Nanobody variants against a GntR regulator-like protein

The binder covers a helical face near the N-terminus of a GntR regulator-like protein from Pseudomonadota, together with the adjoining loops. This surface mixes aliphatic and aromatic side chains with acidic and other polar groups. All structures and effects on binding described here are computed, and none has been measured.

Target sequence: MHSTTSKRAAILAMQPLYLQIKDDIRANIVEGTYKADDKLPSEHEMVLMYNASRTTIRQSIKDLQNEGLVYTIPGKGTFISRPKVSQTLLSLQGFGEAMSPNGHETYSTIISQRYGIADKLVQNKLRLTQSQIFELQRIRYLDREPISLDVTYLPSDVGSKLENEDLTGKDLFMLLESRLGIALGNAEVQLEAILAGDNLAHLLNIEQGSPILRMERLTYTSLGVPLDFEYLYYRGDYLKYSLLLSRHGG

Starting nanobody sequence: EVQLVESGGGLVQPGGSLRLSCAASGFTISKYFMSWVRQAPGKGLEWIGRIGLLGGTAYNPSLKSLVTISRDNSKNTLYLQMNSLRAEDTATYYCARAKLVSDSDGTEYIAFDYWGQGTTVTVSS

Structure prediction before any mutation:
């Protein structure tokens, strides 16, 4: 004899099954049950587990890949992606300063450190009367991965006071404040998306055409004097920025 | 045989909280998408939310801040926690087991193949 519950079965209009499987897996990634580089069950195992077609499972996985939550290695399986490091744009922080509270290991390597000739844009940004500039290019590392190329322009007199400092292990903003006694004020920031060219892709150990978040940053002293003009090329798969915005100043 | 038995309903004042239980027998709840559905007097069925095989939850957007679905696999029991209850939350609450169905395009969906008898919640001052 049927239970009375089986006679009340109803079909409700629901989201497709592949979205529900995607959301089930996403919740486990977000909640931390699946950790970075953990292997998901195989497609075959998921077909059996969810009692779903292979097409449904593949669509769920494709959607998770498009969201950046998983990656697939042919012949090896599907794995949980490393979550992006979130930074706020509401405060001015150096790279090490921003990453240390999250327990990340940071360091840099110097690509070049030299005096050069500033182009007209850099001269205007820094309000220079002379064309000579101190240029510092560094690869920034997070947990042993290269994550950005930083191109830093400083006035020559500022740069000369830093040339003997440890620019690989110490935060530039902290050096400016603690060693040079320069009080930092505000910064102006512009962000855009670009694609990595050959050189940038090589330096960051990513494929050509990979997404890059390019930041232009002009940092002022507390007295409103331009101090530090930078182009920062972040890997788009490692960093995101977040803001809380109010409609009317809340 | 498959059975779902809801319990924990009753009279509650506005603003109150209540936890409903759904004891399952004849199958393992962690192997199915499980849902809570309610029906207010004179109204149609309203989906509340579901819990997936891996424990991932999804909710009706209009109820998301008010409800939490959980389960205890060792007791084979599904739960619905409801907070800040309002008069419009007066309904019979059902737990339901999902079944796979396909449309004519081969797209797979969920339908409910087994329901409990329901437990009634009345929110009244």
């Amino acid at each position: 004899m049927h239970s009375t519950t089986s006679k009340r079965a109803a079909i409700l209009a629901m989201q497709p099954l592949y979205l529900q499987i995607k959301d089930d897996i996403r919740a486990n990634i977000v909640e931390g049950t699946y950790k970075a580089d953990d292997k998901l069950p195989s497609e075959h195992e998921m077909v059996l587990m969810y009692n779903a077609s292979r097409t449904t499972i593949r669509q769920s996985i494709k959607d998770l890949q498009n969201e950046g939550l998983v990656y697939t290695i042919p012949g090896k399986g599907t794995f949980i992606s490393r979550p992006k490091v979130s930074q706020t744009l509401l405060s001015l922080q150096g790279f090490g300063e921003a990453m240390s509270p999250n327990g990340h290991e940071t360091y840099s390597t110097i690509i070049s450190q030299r005096y050069g000739i500033a182009d007209k844009l850099v001269q205007n940004k820094l309000r220079l009367t002379q064309s000579q500039i101190f240029e510092l290019q560094r690869i920034r590392y997070l947990d042993r991965e290269p994550i950005s190329l930083d191109v830093t322009y400083l006035p020559s007199d500022v740069g000369s006071k830093l040339e003997n400092e440890d620019l690989t292990g110490k935060d530039l903003f902290m050096l400016l404040e603690s060693r040079l006694g320069i009080a930092l004020g505000n910064a102006e920031v512009q962000l855009e998306a670009i694609l990595a060219g050959d050189n940038l892709a090589h330096l960051l150990n990513i494929e050509q055409g990979s997404p890059i978040l390019r930041m232009e940053r002009l940092t002022y002293t507390s007295l409103g004097v331009p101090l530090d003009f930078e182009y920062l090329y972040y890997r788009g798969d490692y960093l995101k920025y977040s803001l809380l915005l109010s409609r009317h100043g809340g | 045989e498959v059975q779902l038995v809801e319990s924990g309903g009753g009279l509650v004042q506005p603003g109150g909280s209540l936890r409903l239980s759904c004891a399952a027998s004849g199958f393992t709840i962690s192997k199915y998408f499980m849902s809570w559905v309610r029906q207010a007097p004179g109204k149609g069925l309203e989906w509340i939310g579901r819990i997936g095989l891996l424990g991932g939850t999804a909710y009706n957007p209009s109820l998301k801040s008010l409800v939490t679905i959980s389960r205890d696999n060792s007791k084979n029991t599904l739960y619905l926690q409801m907070n800040s209850l309002r008069a419009e939350d007066t309904a019979t609450y059902y737990c339901a087991r999902a079944k796979l169905v396909s449309d004519s395009d081969g797209t797979e969906y969920i339908a409910f193949d087994y329901w409990g008898q329901g437990t009634t919640v009345t929110v009244s001052s």

Residues are numbered sequentially along each chain, without an antibody numbering scheme. In the starting design, the binder's CDR2 lies against target Asp24, Asn28, Tyr34, Met49 and Tyr50. CDR3 runs along target Gln15 to Gln20 and reaches Ser53 and Thr56. Phe33 of CDR1 rests on target Leu17, Gln20, Ile21 and Tyr50, while the framework meets the target around Arg8 and Leu12. Each variant is compared with the running best, initially this design.

1. Changing glutamate 108 to tyrosine in CDR3 is predicted to destabilize the complex severely. Glu108 pairs its backbone with that of target Leu17 and hydrogen-bonds to target Ser53 and Thr56. The variant cannot be placed reliably on the target, probably because a bulky, neutral ring is a poor replacement for a carboxylate among these hydrogen-bond donors.

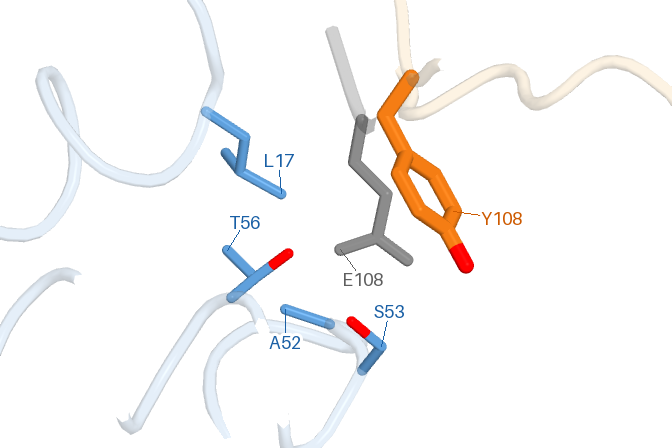
Glutamate 108 to tyrosine, overlaid on the earlier pose, with the old side chain gray, the new one orange, and target Leu17, Ala52, Ser53 and Thr56 blue. The close-ups each come from a single predicted structure, whose polar contacts are dashed; some don't hold up in repeat predictions, and the text doesn't count them.

2. With isoleucine 110 to phenylalanine in CDR3, the nanobody is predicted to bind worse. Ile110 lies against target Leu17 and Gln20. Phenylalanine is also hydrophobic, but its rigid ring may be too large for this space, although the modelled complex is too uncertain to show it.

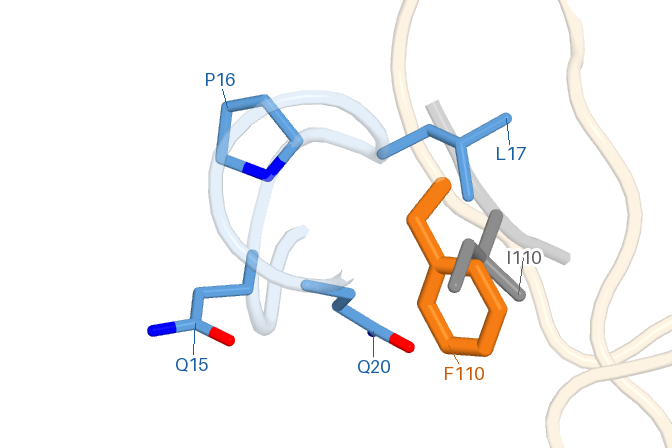
Isoleucine 110 to phenylalanine, beside target Gln15, Pro16, Leu17 and Gln20.

3. The CDR2 substitution glycine 52 to arginine is predicted to destabilize the complex. Gly52 only grazes target Asp24. Arginine could in principle pair with that acid, but no dependable binding arrangement emerges, suggesting that the loop lacks room for a long side chain here.

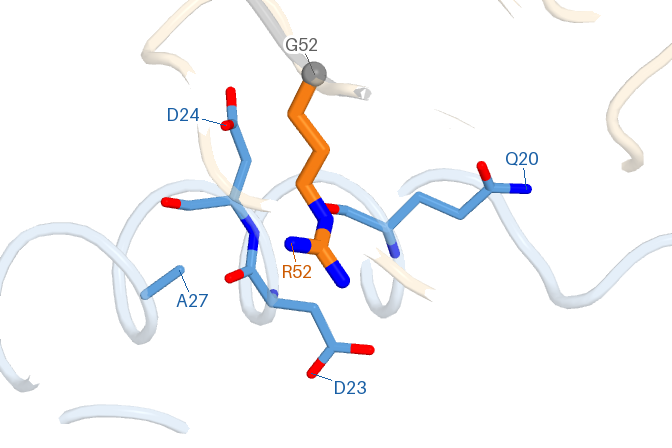
Glycine 52 to arginine, overlaid on the earlier pose, with target Gln20, Asp23, Asp24 and Ala27.

4. Alanine 111 to valine in CDR3 leaves predicted binding about the same. Alanine makes marginal contact with target Ala10, whereas valine rests against target Ile11. Binder Arg50 meanwhile loses its hydrogen bond to the backbone of target Gln20, so gain and loss may cancel. The starting design remains the running best.

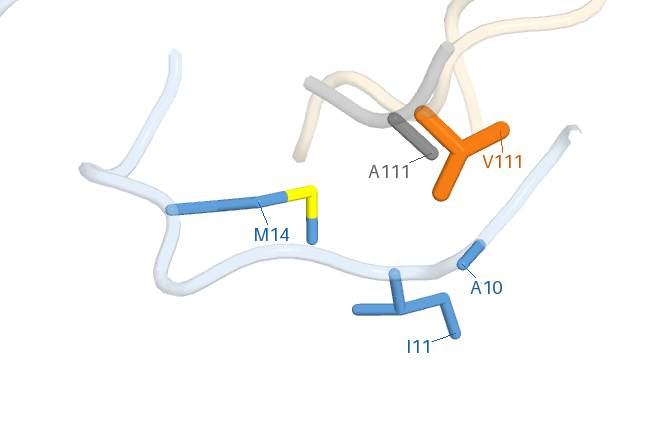
Alanine 111 to valine, near target Ala10, Ile11 and Met14.

5. The variant with isoleucine 110 to leucine in CDR3 is predicted to bind better. Leucine keeps the same target partners, Leu17 and Gln20. Elsewhere, binder Thr107 gains contact with target Pro16, while hydrogen bonds are lost from binder Arg50 to the target Gln20 backbone and from binder Gly55 to target Asp24. Moving the branch outward may improve the fit without the bulk of phenylalanine. Leu110 is carried forward in the new running best.

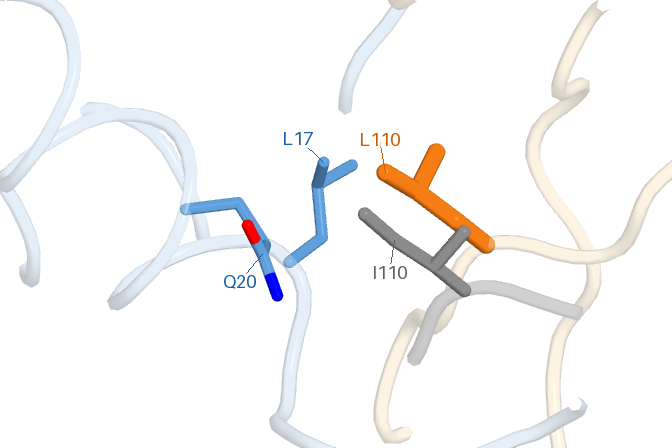
Isoleucine 110 to leucine, with target Leu17 and Gln20.

6. Changing alanine 111 to tyrosine in CDR3 is predicted to destabilize the complex. In the running best, Ala111 now sits against target Arg8 and Leu12; tyrosine contacts target Ala10 instead. Since valine is tolerated in the starting design, the likely difficulty is fitting a much larger group beside the target's N-terminal segment.

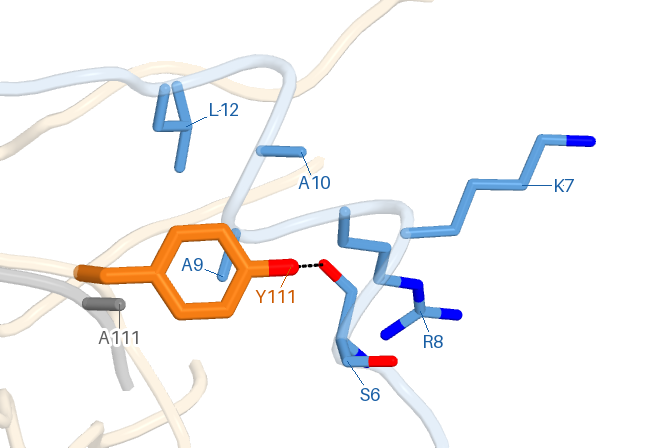
Alanine 111 to tyrosine, alongside target Ser6 to Ala10 and Leu12.

7. With glycine 55 to threonine in CDR2, the nanobody is predicted to bind far worse. Gly55 only brushes target Asp24 and Asn28, but its neighbors in the loop bond to Asp24 through their backbone. The variant has no trustworthy placement. Glycine may permit a turn that the beta-branched threonine cannot easily adopt.

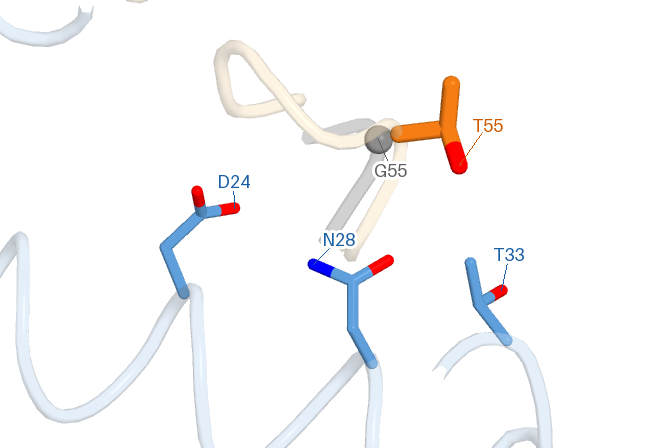
Glycine 55 to threonine, near target Asp24, Asn28 and Thr33.

8. Shortening glutamate 108 to aspartate in CDR3 is predicted to destabilize the complex. Aspartate retains the backbone pairing with target Leu17 and the hydrogen bonds to the target Ser53 and Thr56 side chains. However, it no longer packs against Ser53 or bonds to its backbone. Binder Arg50 also loses its bond to target Gln20, while binder Gly55 regains its bond to target Asp24. With charge unchanged, the extra reach of glutamate appears to matter.

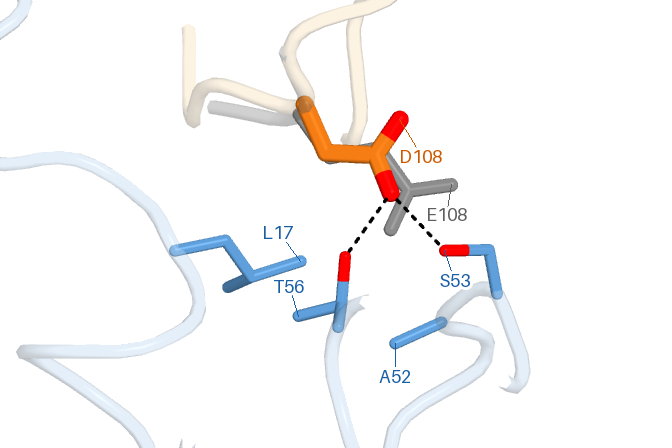
Glutamate 108 to aspartate, with target Leu17, Ala52, Ser53 and Thr56.

9. Leucine 53 to alanine in CDR2 gives a variant predicted to bind far worse. Leu53 leans on target Tyr50 while its backbone hydrogen-bonds to target Asp24. The alanine variant cannot be positioned with confidence. A methyl group is probably too short to reach the tyrosine, leaving the loop with less hydrophobic support.

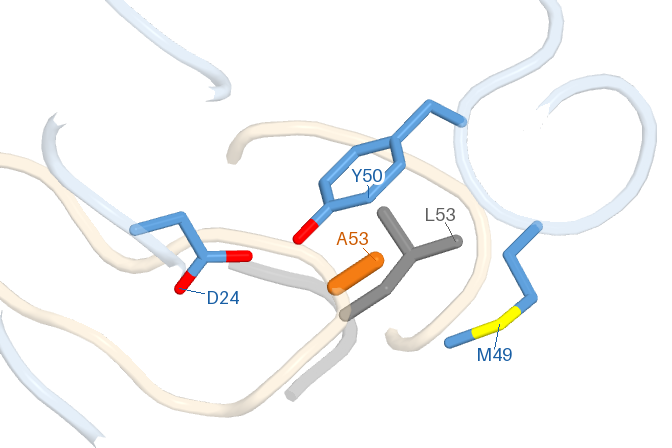
Leucine 53 to alanine, beside target Asp24, Met49 and Tyr50.

10. Changing glycine 52 to histidine in CDR2 is predicted to destabilize the complex greatly. Glycine has only a glancing contact with target Asp24, and the contacts of histidine cannot be assigned reliably. Together with the arginine result, this suggests that a large side chain obstructs the loop's close approach or distorts its shape.

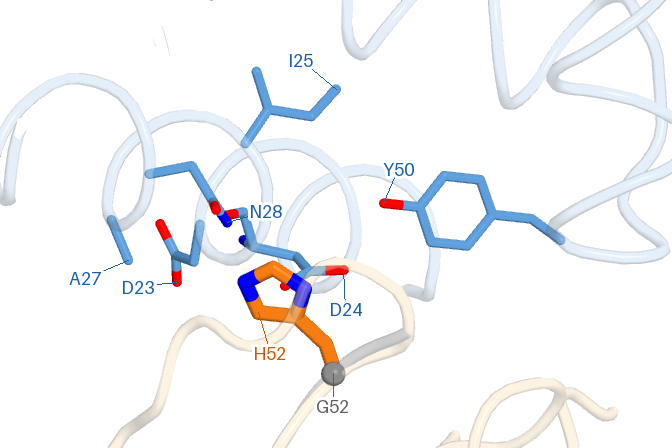
Glycine 52 to histidine, overlaid on the earlier pose, with target residues including Asp23, Asp24, Asn28 and Tyr50.

11. The CDR2 variant leucine 54 to histidine is predicted to bind much worse. Leu54 nestles among target Asp24, Tyr34, Met49 and Tyr50, with its backbone bonded to Asp24 and Asn28. No convincing complex is obtained with histidine, whose flat, polar ring presumably suits this largely hydrophobic pocket poorly.

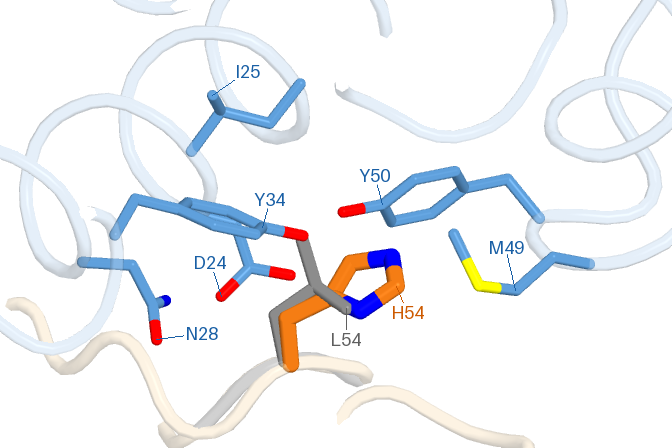
Leucine 54 to histidine, overlaid on the earlier pose, with target Asp24, Ile25, Asn28, Tyr34, Met49 and Tyr50.

12. Tyrosine 109 to glycine in CDR3 makes little difference to predicted binding. Tyrosine covers target Gln15 and Pro16, whereas glycine only skims target Ala13, Gln15 and Leu17. Binder Thr107 loses its contact with target Pro16, and binder Gly55 recovers its backbone bond to target Asp24. The ring appears to contribute little on balance, but the running best keeps Tyr109.

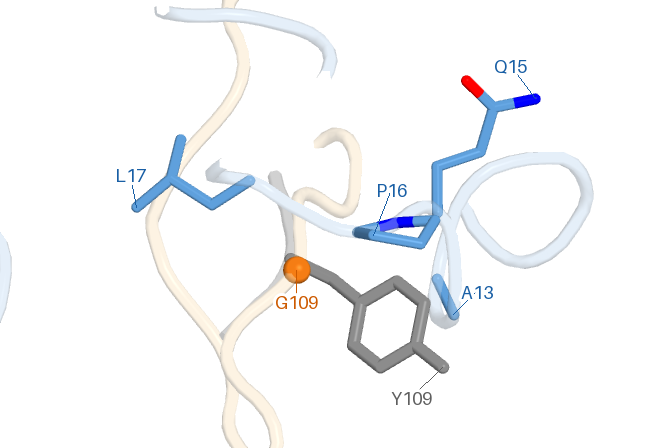
Tyrosine 109 to glycine, near target Ala13, Gln15, Pro16 and Leu17.

13. The substitution glutamate 108 to proline in CDR3 is predicted to destabilize the complex sharply. Proline has neither a backbone amide hydrogen to offer target Leu17 nor a carboxylate for target Ser53 and Thr56, and it restricts the loop's conformation. Any of these could contribute, and the variant's structure is too uncertain to separate them.

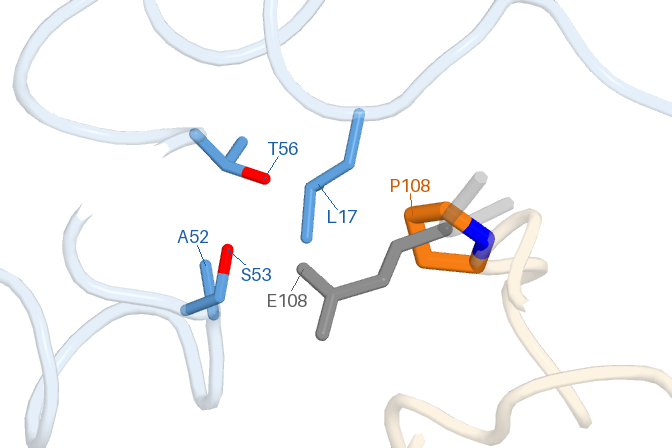
Glutamate 108 to proline, with target Leu17, Ala52, Ser53 and Thr56.

14. With threonine 57 to serine in CDR2, the predicted stability of the complex is essentially unchanged. Threonine lightly touches target Ala27 and Glu31, and serine just Ala27, so the methyl group seems dispensable at this edge. Binder Arg50 gains packing against target Gln20 and a salt bridge to target Asp23, while binder Thr107 loses contact with target Pro16. The substitution is not kept.

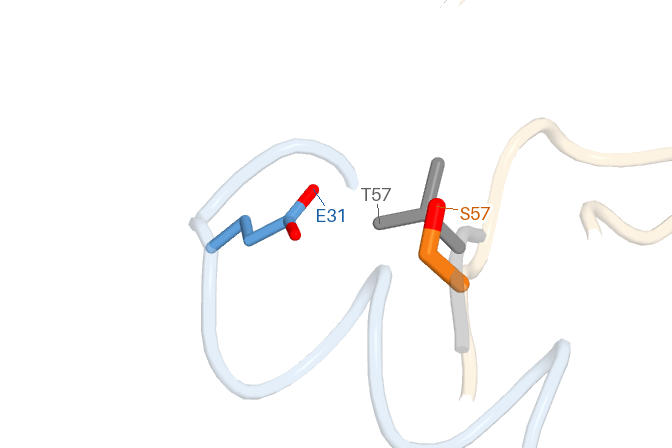
Threonine 57 to serine, near target Glu31.

15. Changing leucine 53 to isoleucine in CDR2 is predicted to stabilize the complex. Isoleucine preserves the backbone bond to target Asp24 and the contact with target Tyr50, and it also reaches target Met49. Its branching seems to cover this hydrophobic patch more fully, consistent with the cost of trimming the side chain to alanine. Ile53 joins Leu110 in the running best.

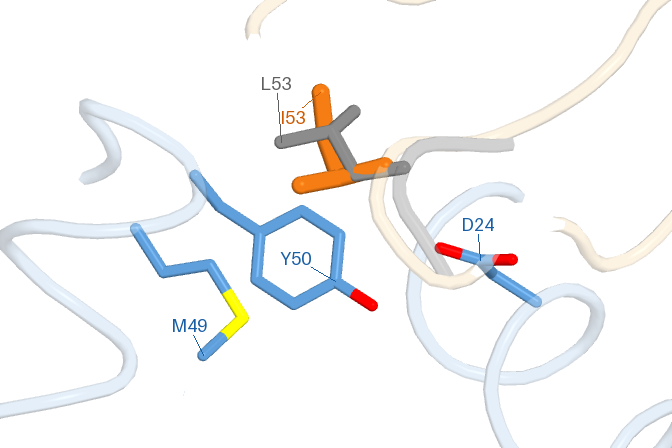
Leucine 53 to isoleucine, beside target Asp24, Met49 and Tyr50.

16. The CDR3 variant leucine 100 to valine is predicted to bind better. Leucine contacts target Leu17 and Ala52, while valine keeps only Leu17, so the contacts do not explain the gain. A more compact hydrophobic group may simply sit more easily within the loop. Val100 is carried forward.

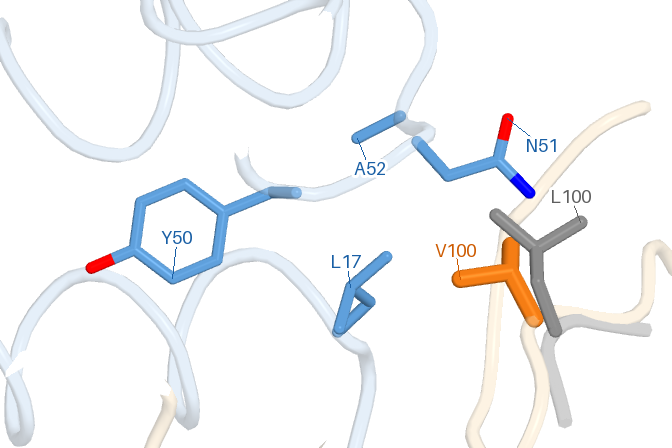
Leucine 100 to valine, with target Leu17, Tyr50, Asn51 and Ala52.

The best design overall combines Ile53, Val100 and Leu110. It is predicted to bind far better than the starting design, and its interface is modelled with confidence.

Final nanobody sequence: EVQLVESGGGLVQPGGSLRLSCAASGFTISKYFMSWVRQAPGKGLEWIGRIGILGGTAYNPSLKSLVTISRDNSKNTLYLQMNSLRAEDTATYYCARAKVVSDSDGTEYLAFDYWGQGTTVTVSS

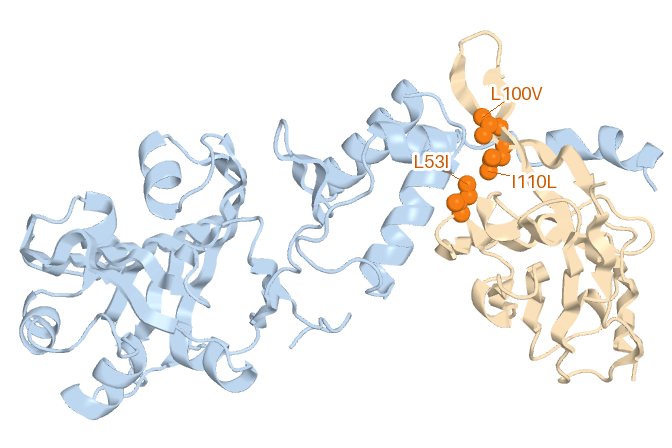
The whole final complex, with the target pale blue, the binder pale orange and the side chains that differ from the start as orange spheres.

The predictions favor a binder whose CDR2 backbone lies close enough to hydrogen-bond with target Asp24 and Asn28. That loop does best with glycine at binder positions 52 and 55 and substantial aliphatic side chains between them: Ile53 against target Met49 and Tyr50, and Leu54 in the pocket lined by target Ile25, Tyr34, Met49 and Tyr50.

In CDR3, they favor glutamate at position 108, pairing its backbone with target Leu17 and extending its carboxylate to target Ser53 and Thr56. Target Leu17 is best covered by moderately sized aliphatic groups, binder Val100 and Leu110, where shape seems to count for more than bulk. Binder Phe33 and Arg50 also meet the target at Gln20, though no variant tests them. Serine at binder position 57, glycine at 109 and valine at 111 are tolerated without predicted benefit.

The predictions argue against large side chains at binder position 52, threonine at 55, a truncated side chain at 53, a polar ring at 54, aromatic bulk at 110 or 111, and anything at 108 that gives up the reach, charge or backbone hydrogen bonding of glutamate.